# Shaping a nanobody against ribonuclease P protein component 2

A binder to this site faces a mixed surface, where oily side chains from a sheet and a helix lie among charged groups and flexible loops. It has to cover the oily parts without stranding a charge or a backbone group that would otherwise bond to water. The target is ribonuclease P protein component 2 from a Candidatus Bathyarchaeota archaeon, and the binder is a nanobody with three binding loops, CDR1 to CDR3.

Target sequence: MLSRERRRYIFIRIDCDRAPNERVFRSALLSSFTRLFGEYGASQANIAFIEYNEDMKYAIIRCSHRALPMVRASIVAVTRINGEEAAMHVLLVSGTLKSLRRKMVNILQRGMKGN

Starting nanobody: QVQLQESGGGLVMTGGSLRLSCAVSGRTSANYVMAWFRQAPGKEREFVSGMLWFLPSSYSADSVKDRFTISRDKTKNTVYLQMNSLKPEDTAVYYCAAMEFSEDASAPDPSHYNYWGQGTQVTVSS

Backbone model:
Amino acid sequence: MLSRERRRYIFIRIDCDRAPNERVFRSALLSSFTRLFGEYGASQANIAFIEYNEDMKYAIIRCSHRALPMVRASIVAVTRINGEEAAMHVLLVSGTLKSLRRKMVNILQRGMKGN
Amino acid sequence: QVQLQESGGGLVMTGGSLRLSCAVSGRTSANYVMAWFRQAPGKEREFVSGMLWFLPSSYSADSVKDRFTISRDKTKNTVYLQMNSLKPEDTAVYYCAAMEFSEDASAPDPSHYNYWGQGTQVTVSS
């Protein structure tokens, strides 16, 4: 059997005054990707929306490994959401959701136990 | 820019409890790692407890992990340190600190923090 394409999980922080709802967030990201890389590129990136927290202004998405550079560019290219200034930041990337969450915790204890 | 102001310090008897507050003003939507450090006379500033502002994830130094809890209230833009079962060795000036999150950050390392409060004194008497 052919190998499955590797997946990448991306933790995104949204820097804005008023957090968008999930539908608006998804539209902003997908529109940015399509503007930069076309509709075919968007369909090939296999973007999945895994988690969205409006109160904490973060999202977790998944994409194919090969699409990661384009997805990162599309995230950074968002400068407005709902007509208001916004920025989105890629904070972490990992091959699994479990590893992504572990990386967050590692920041909190790095150096305490000789890590 | 972020500015930090600690409060809630004071004198307390051994075994007592105290809650420190750190008011966060300025740009509060940023991706911060927040922490409490303390410094006793003649000692280096040491890590007490840290958390991610945007997730309920925290870590405390082994010496306090069963007694101190860091938390935050997003609506008040405030970080707290709940200190229980206080001991004389907890006597120190307690500092609130913040840094922008990055994958290379280390929450226990004071040199990684760009923003510091002025500190609040905690004195635990016998």

All structures and binding outcomes here are computational estimates, and none has been measured. Numbering runs sequentially along each chain rather than following an antibody scheme.

At the start, the binder's CDR1 hydrogen-bonds to target R13. CDR2 spans the strand residues F11, Y58 and L91 and the helix residues M104 and L108 of the target, while CDR3 follows that helix into the loop at target R110. Edits always refer to the binder, and each variant is made from, and compared with, the best design so far.

## S29D + L52M + S58H

S29D + L52M + S58H comes out far behind in the prediction. Binder L52 in CDR2 originally rests against target M104 and L108, while binder S29 and S58 only graze target D15 and L108, respectively. An aspartate near D15 could be repelled, but the variant cannot be placed reliably, so its new contacts are unknown.

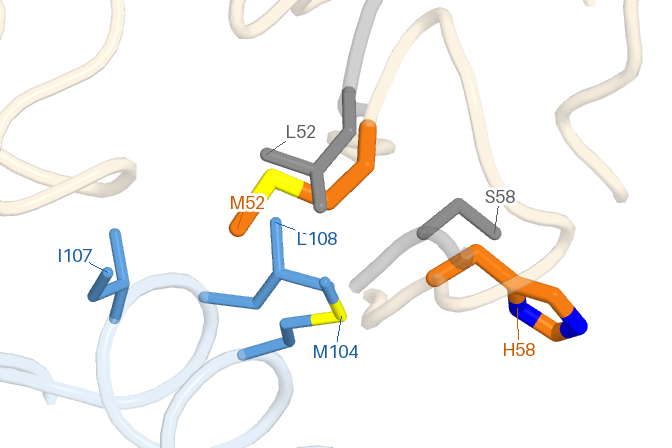
L52M + S58H is shown near target M104, I107 and L108, with old side chains gray, new ones orange and target residues blue. Only one of the repeated predictions is pictured each time, with dashes for its possible hydrogen bonds; the discussion ignores those that don't recur across predictions.

## F54K + A107Y

With F54K + A107Y, predicted affinity is much lower, and no dependable binding arrangement emerges. Lysine puts a charge where the CDR2 ring lay against target F11, R13 and L91. Tyrosine adds bulk where the backbone of binder A107, in CDR3, bonds to that of target I107. Either could be disruptive.

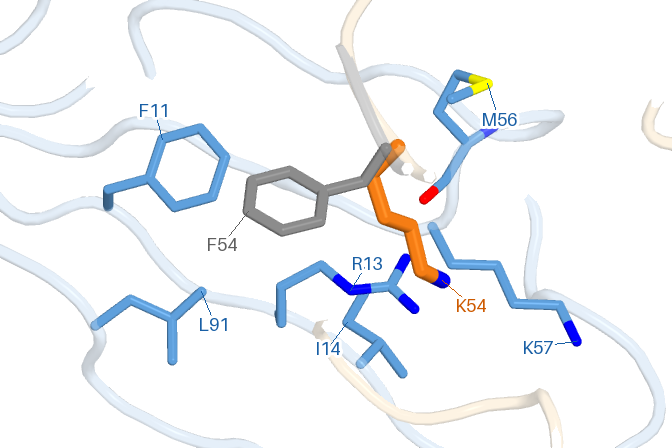
F54K is laid onto the earlier design's pose, near target F11, R13 and L91.

## L55F + A107P

L55F + A107P also falls far behind in the prediction, with its placement uncertain. Binder L55 in CDR2 sits among target F11, Y58 and M104, where a ring may not fit. Proline lacks a backbone NH and restricts the chain, which could upset the pairing with target I107.

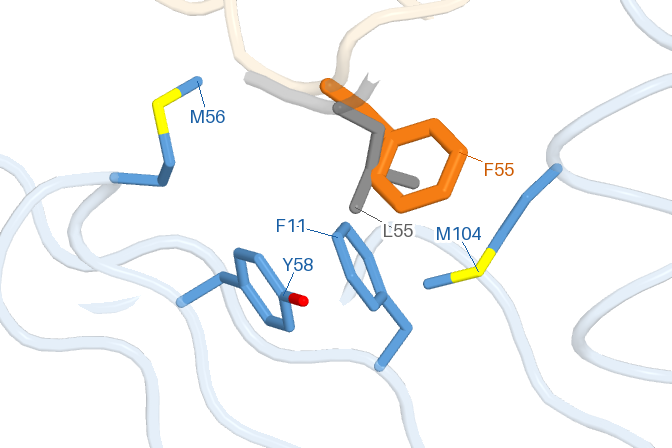
L55F appears beside target F11, M56, Y58 and M104.

## R27Y + F54P + Y59G + D104W

For R27Y + F54P + Y59G + D104W, predicted affinity drops sharply and the complex is poorly defined. Binder R27 has no lasting contact to lose, and binder D104 bonds to target R110 through its backbone. A likelier cost is removing both F54 and Y59 from CDR2, the latter of which covers target L108, Q109 and M112.

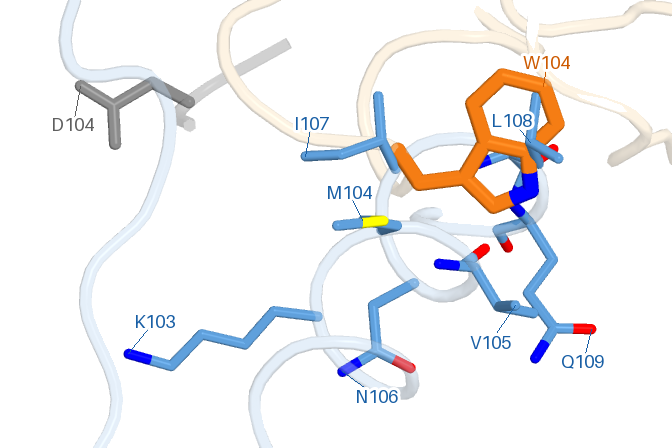
D104W is superimposed on the earlier design's pose, alongside target K103 through Q109.

## T28R + F54W

T28R + F54W comes out far ahead in the prediction and becomes the best design so far. In CDR1, T28 made no consistent contact. R28 lies against target C16, pairs backbone to backbone with it, forms a salt bridge with target D17, and hydrogen-bonds through its backbone to target K57.

Binder W54 keeps target F11 but trades R13 and L91 for M56, Y58 and M104, taking over the contact with Y58 from binder L55. The long positive side chain plausibly suits the acidic loop, and the broad indole the oily patch, though their contributions cannot be separated here.

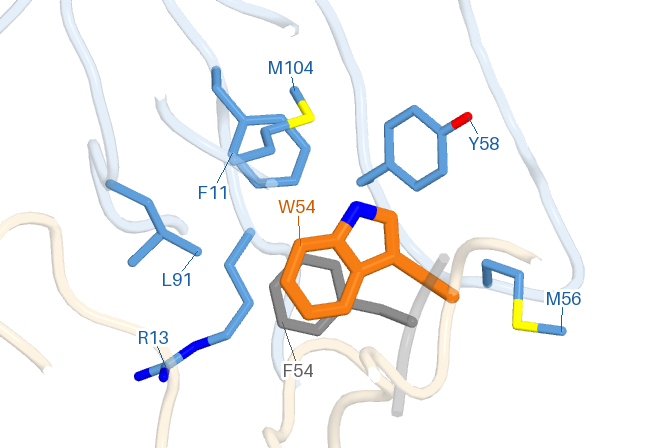
F54W is shown with target F11, R13, M56, Y58, L91 and M104.

## R28W + L55N + D104Q

R28W + L55N + D104Q has much lower predicted affinity. W28 gives up the bonds to target C16 and D17 and merely brushes K57, while polar N55 leaves target M104. Binder Q104 retains the backbone bond to target R110, which points to the other edits as the likelier costs.

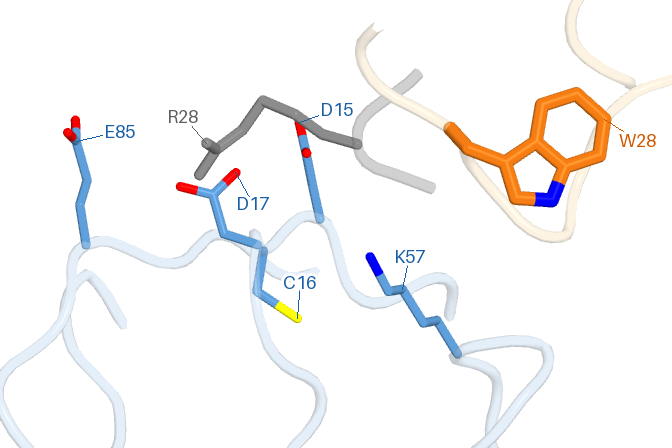
R28W is drawn near target D15, C16, D17 and K57.

## L55I + A105I

L55I + A105I comes out behind in the prediction. Binder I55 still meets target M104, and I105 in CDR3 keeps its contacts with target I107 and R110, so the edited sites explain little. Elsewhere, binder R28 stops resting against target C16 and binder D104 loses its bond to target R110. Isoleucine branches close to the backbone and may nudge the loops.

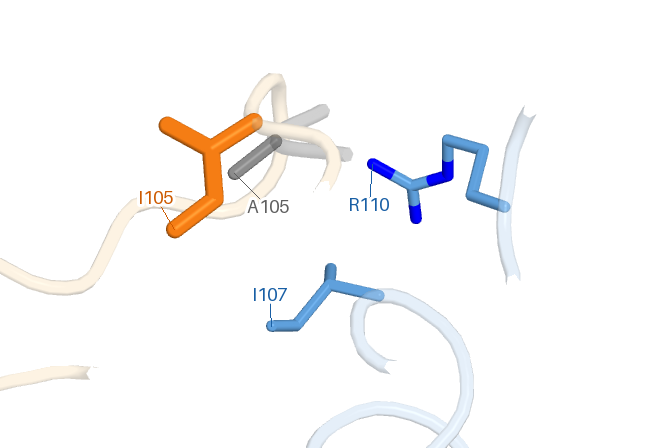
A105I appears next to target I107 and R110.

## N31R + L55I + Y59W + S106G

N31R + L55I + Y59W + S106G lowers predicted affinity greatly, leaving no trustworthy model of the contacts. Binder N31 in CDR1 touches target R13 and L91, so arginine there could bring like charges together. Tryptophan may crowd the spot beside target M112, and glycine removes the serine hydroxyl that bonds to the backbone of target R110.

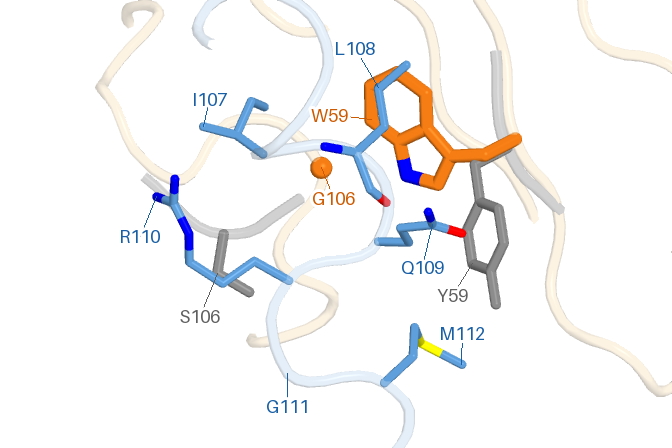
Y59W + S106G is overlaid on the earlier design's pose, beside target I107 through M112.

## S29V + F101S + D104E + S106N

The prediction puts S29V + F101S + D104E + S106N far behind. Binder F101 in CDR3 covers target L91, L92, M104 and I107, an oily surface that serine scarcely reaches. E104 and N106 lose the hydrogen bonds to target R110. V29 loses target R13 and D15, and neighbouring binder R28 lets go of target D17, so the cost probably spans both loops.

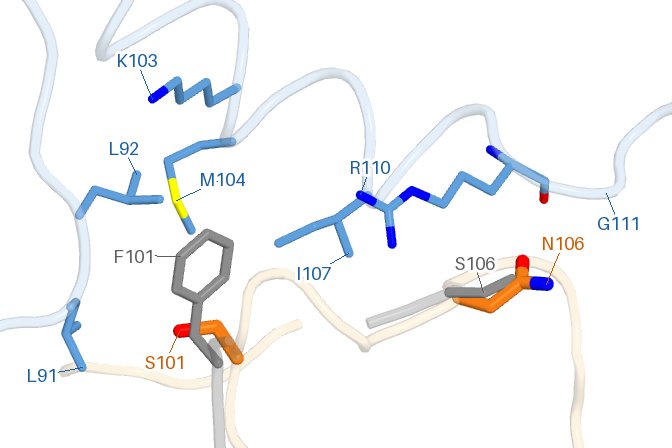
F101S + S106N is shown with target L91, L92, M104, I107 and R110.

## L52S + Y59R + E100D + F101R

With L52S + Y59R + E100D + F101R, predicted affinity is far lower and the binder's position is unresolved. Binder L52, Y59 and F101 all cover nonpolar parts of the target helix, which polar or charged replacements probably suit poorly. E100D shortens the CDR3 acid that pairs with target R13, but its own effect is hidden.

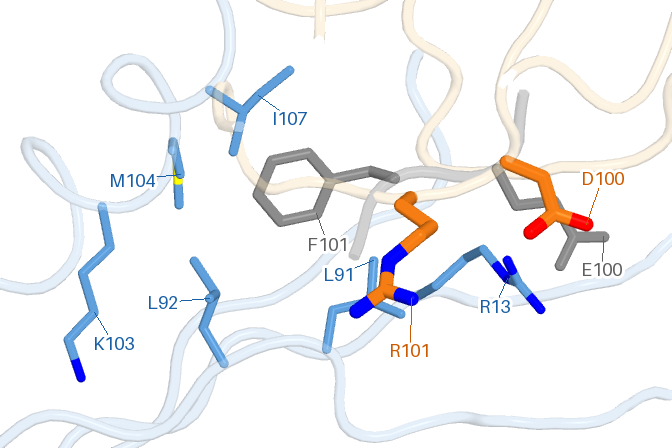
F101R + E100D is laid onto the earlier design's pose, near target R13, L91, L92 and I107.

## L52N + Y59I

L52N + Y59I trails by a wide margin in the prediction. Binder L52 touches target M104, V105, I107 and L108, whereas N52 keeps only L108 and a new hydrogen bond to the M104 backbone. I59 preserves the tyrosine's partners, but binder P108 slips off target L108 and Q109. The added bond apparently cannot repay the lost nonpolar contact.

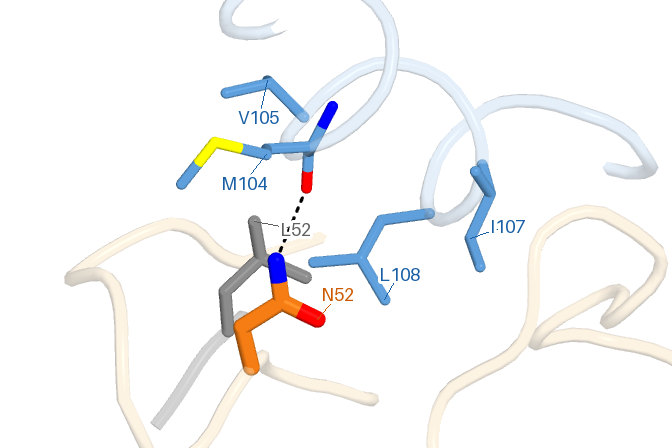
L52N is drawn against target M104, V105, I107 and L108.

## N31Y + L52H + L55N + S106P

N31Y + L52H + L55N + S106P gives much lower predicted affinity and no credible docked structure. Histidine and asparagine make the leucine positions facing target M104 more polar. Tyrosine may crowd target R13, and proline may bend CDR3 near target R110, but no single cause can be picked out.

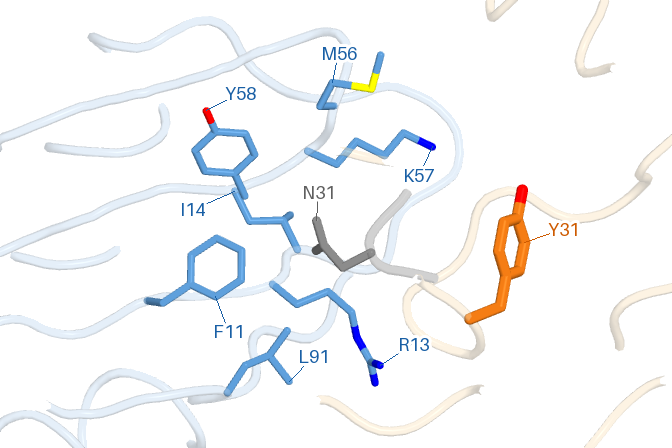
N31Y is superimposed on the earlier design's pose, near target F11, R13 and L91.

## R28K + S58R + E100D

R28K + S58R + E100D comes out ahead in the prediction and is carried forward. K28 keeps the salt bridge to target D17 and the backbone bonds to C16 and K57, and now leans on D15. D100 still pairs with target R13, and R58, like the serine, hardly reaches target L108.

Binder S57 gains target V105 and binder F101 gains target F11, while other contacts fade. The essential charges seem preserved, but the source of the improvement is unclear.

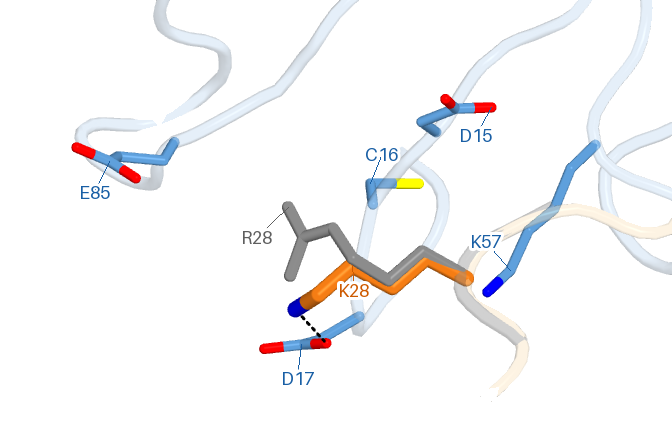
R28K appears with target D15, C16, D17 and K57.

## S29Y + F101M

Predicted affinity for S29Y + F101M is much lower. Y29 leaves target R13 and moves against C16 and K57, while binder K28 loses its bonds to target C16, D17 and K57, suggesting that the ring displaces its neighbour. M101 keeps most of the phenylalanine's partners but loses target M104.

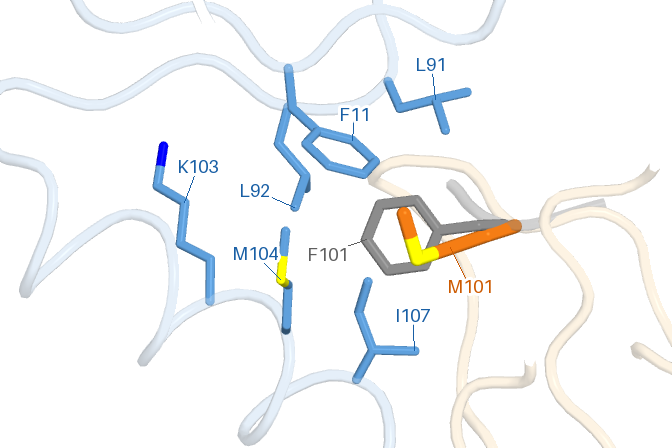
F101M is shown among target F11, L91, L92, M104 and I107.

## R58Y + S102D + E103G

R58Y + S102D + E103G ends up far behind in the prediction. Binder positions 58 and 102 make only glancing contacts before and after. Binder E103 in CDR3, however, lies against target L92, forms a salt bridge with K103 and bonds through its backbone to R110. Glycine gives up all of these, making it the likeliest cost.

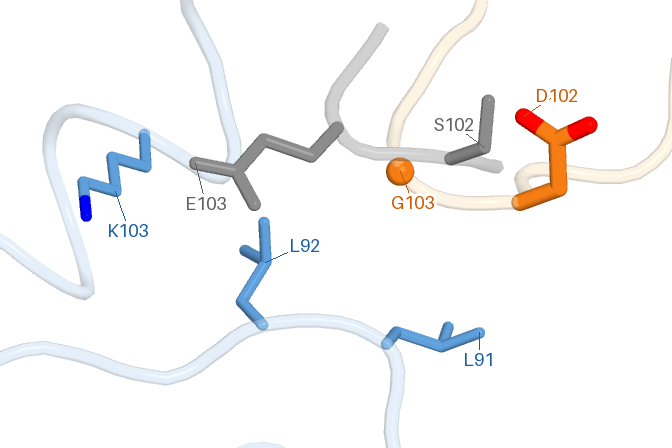
E103G + S102D is drawn near target L91, L92 and K103.

## K28R + S29Q + R58S + S106R

K28R + S29Q + R58S + S106R has higher predicted affinity and becomes the best design so far. R28 keeps the lysine's bonds and adds one to the backbone of target E85, perhaps helped by arginine's extra hydrogen-bond donors. Q29 stays against target R13 and D15, and position 58 remains peripheral. R106 still touches target R110 but loses the serine's hydrogen bond, so that bond appears dispensable.

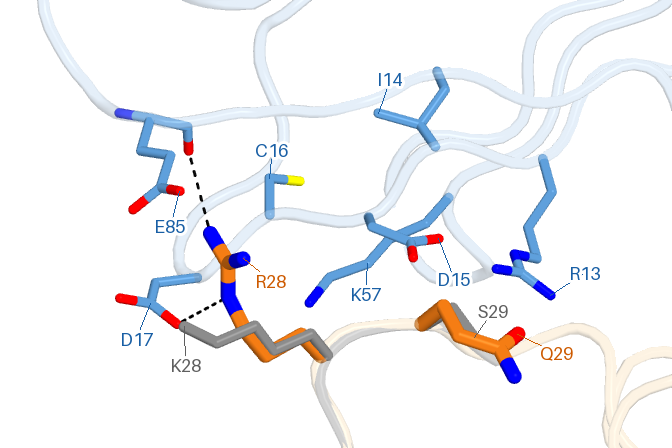
K28R + S29Q is shown with target R13, D15, C16, D17, K57 and E85.

## R28E + N31I + G50A

After R28E + N31I + G50A, predicted affinity falls steeply. E28 loses the arginine's whole network, as might be expected of an acid facing target D15 and D17. I31 leaves target F11 and L91 and only skims R13, while A50 in CDR2, like the glycine, makes little contact. Binder Y32 picks up target F11 and M104, evidently without compensating.

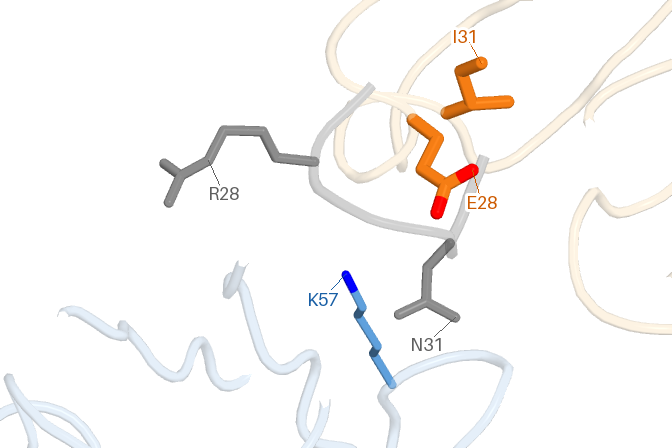
R28E + N31I is shown near target K57, with the old binder laid onto the new pose.

## A30S + W54F + P108G

A30S + W54F + P108G comes out well behind in the prediction, by a large margin. F54 returns to target R13 and L91, giving up M56, Y58 and M104. S30 in CDR1 trades target M56 for a hydrogen bond to D15. G108 in CDR3 swaps the proline's cover of target L108, Q109 and M112 for a backbone bond to R110. Binder R28 also loses target C16 and K57. Again, new hydrogen bonds do not seem to offset lost packing.

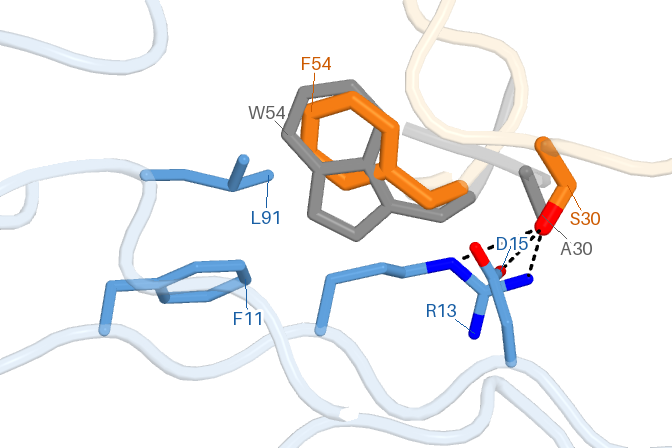
W54F + A30S appears near target F11, R13, D15 and L91, with the old binder laid onto the new pose.

## The resulting design

The best design overall carries T28R + S29Q + F54W + E100D + S106R. Its predicted affinity is far higher than the starting nanobody's, and its interface is modelled with confidence.

Final sequence: QVQLQESGGGLVMTGGSLRLSCAVSGRRQANYVMAWFRQAPGKEREFVSGMLWWLPSSYSADSVKDRFTISRDKTKNTVYLQMNSLKPEDTAVYYCAAMDFSEDARAPDPSHYNYWGQGTQVTVSS

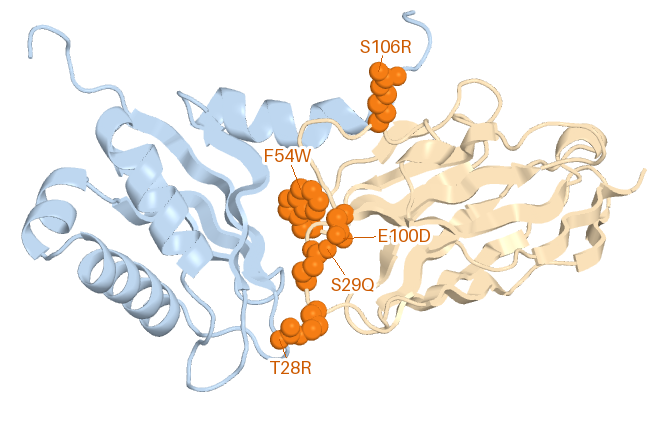
The whole final complex shows the target in pale blue and the binder in pale orange, with side chains that differ from the start as orange spheres.

## What this target wants from a binder

Because edits came in groups, these preferences are inferences. The predictions favor a long positive side chain, arginine or lysine, at binder position 28, facing target D17 with its backbone bonded to target C16 and K57. Serine or glutamine next door at 29 leaves this arrangement intact. Acids at binder positions 100 and 103 meet target R13 and K103.

For the oily centre, the predictions favor binder W54 over target F11, M56, Y58 and M104, and binder F101 over target L91, L92 and I107. Binder L52, L55, Y59 and P108 cover the helix and its exit, while small A107 pairs its backbone with target I107. Binder positions 58 and 106 accept serine or arginine.

The predictions argue against an acid or a bulky ring at binder position 28, valine or tyrosine at 29, replacing N31, and removing the acid at 103. They also disfavor small or polar side chains on the oily patches, even when these offer a new hydrogen bond.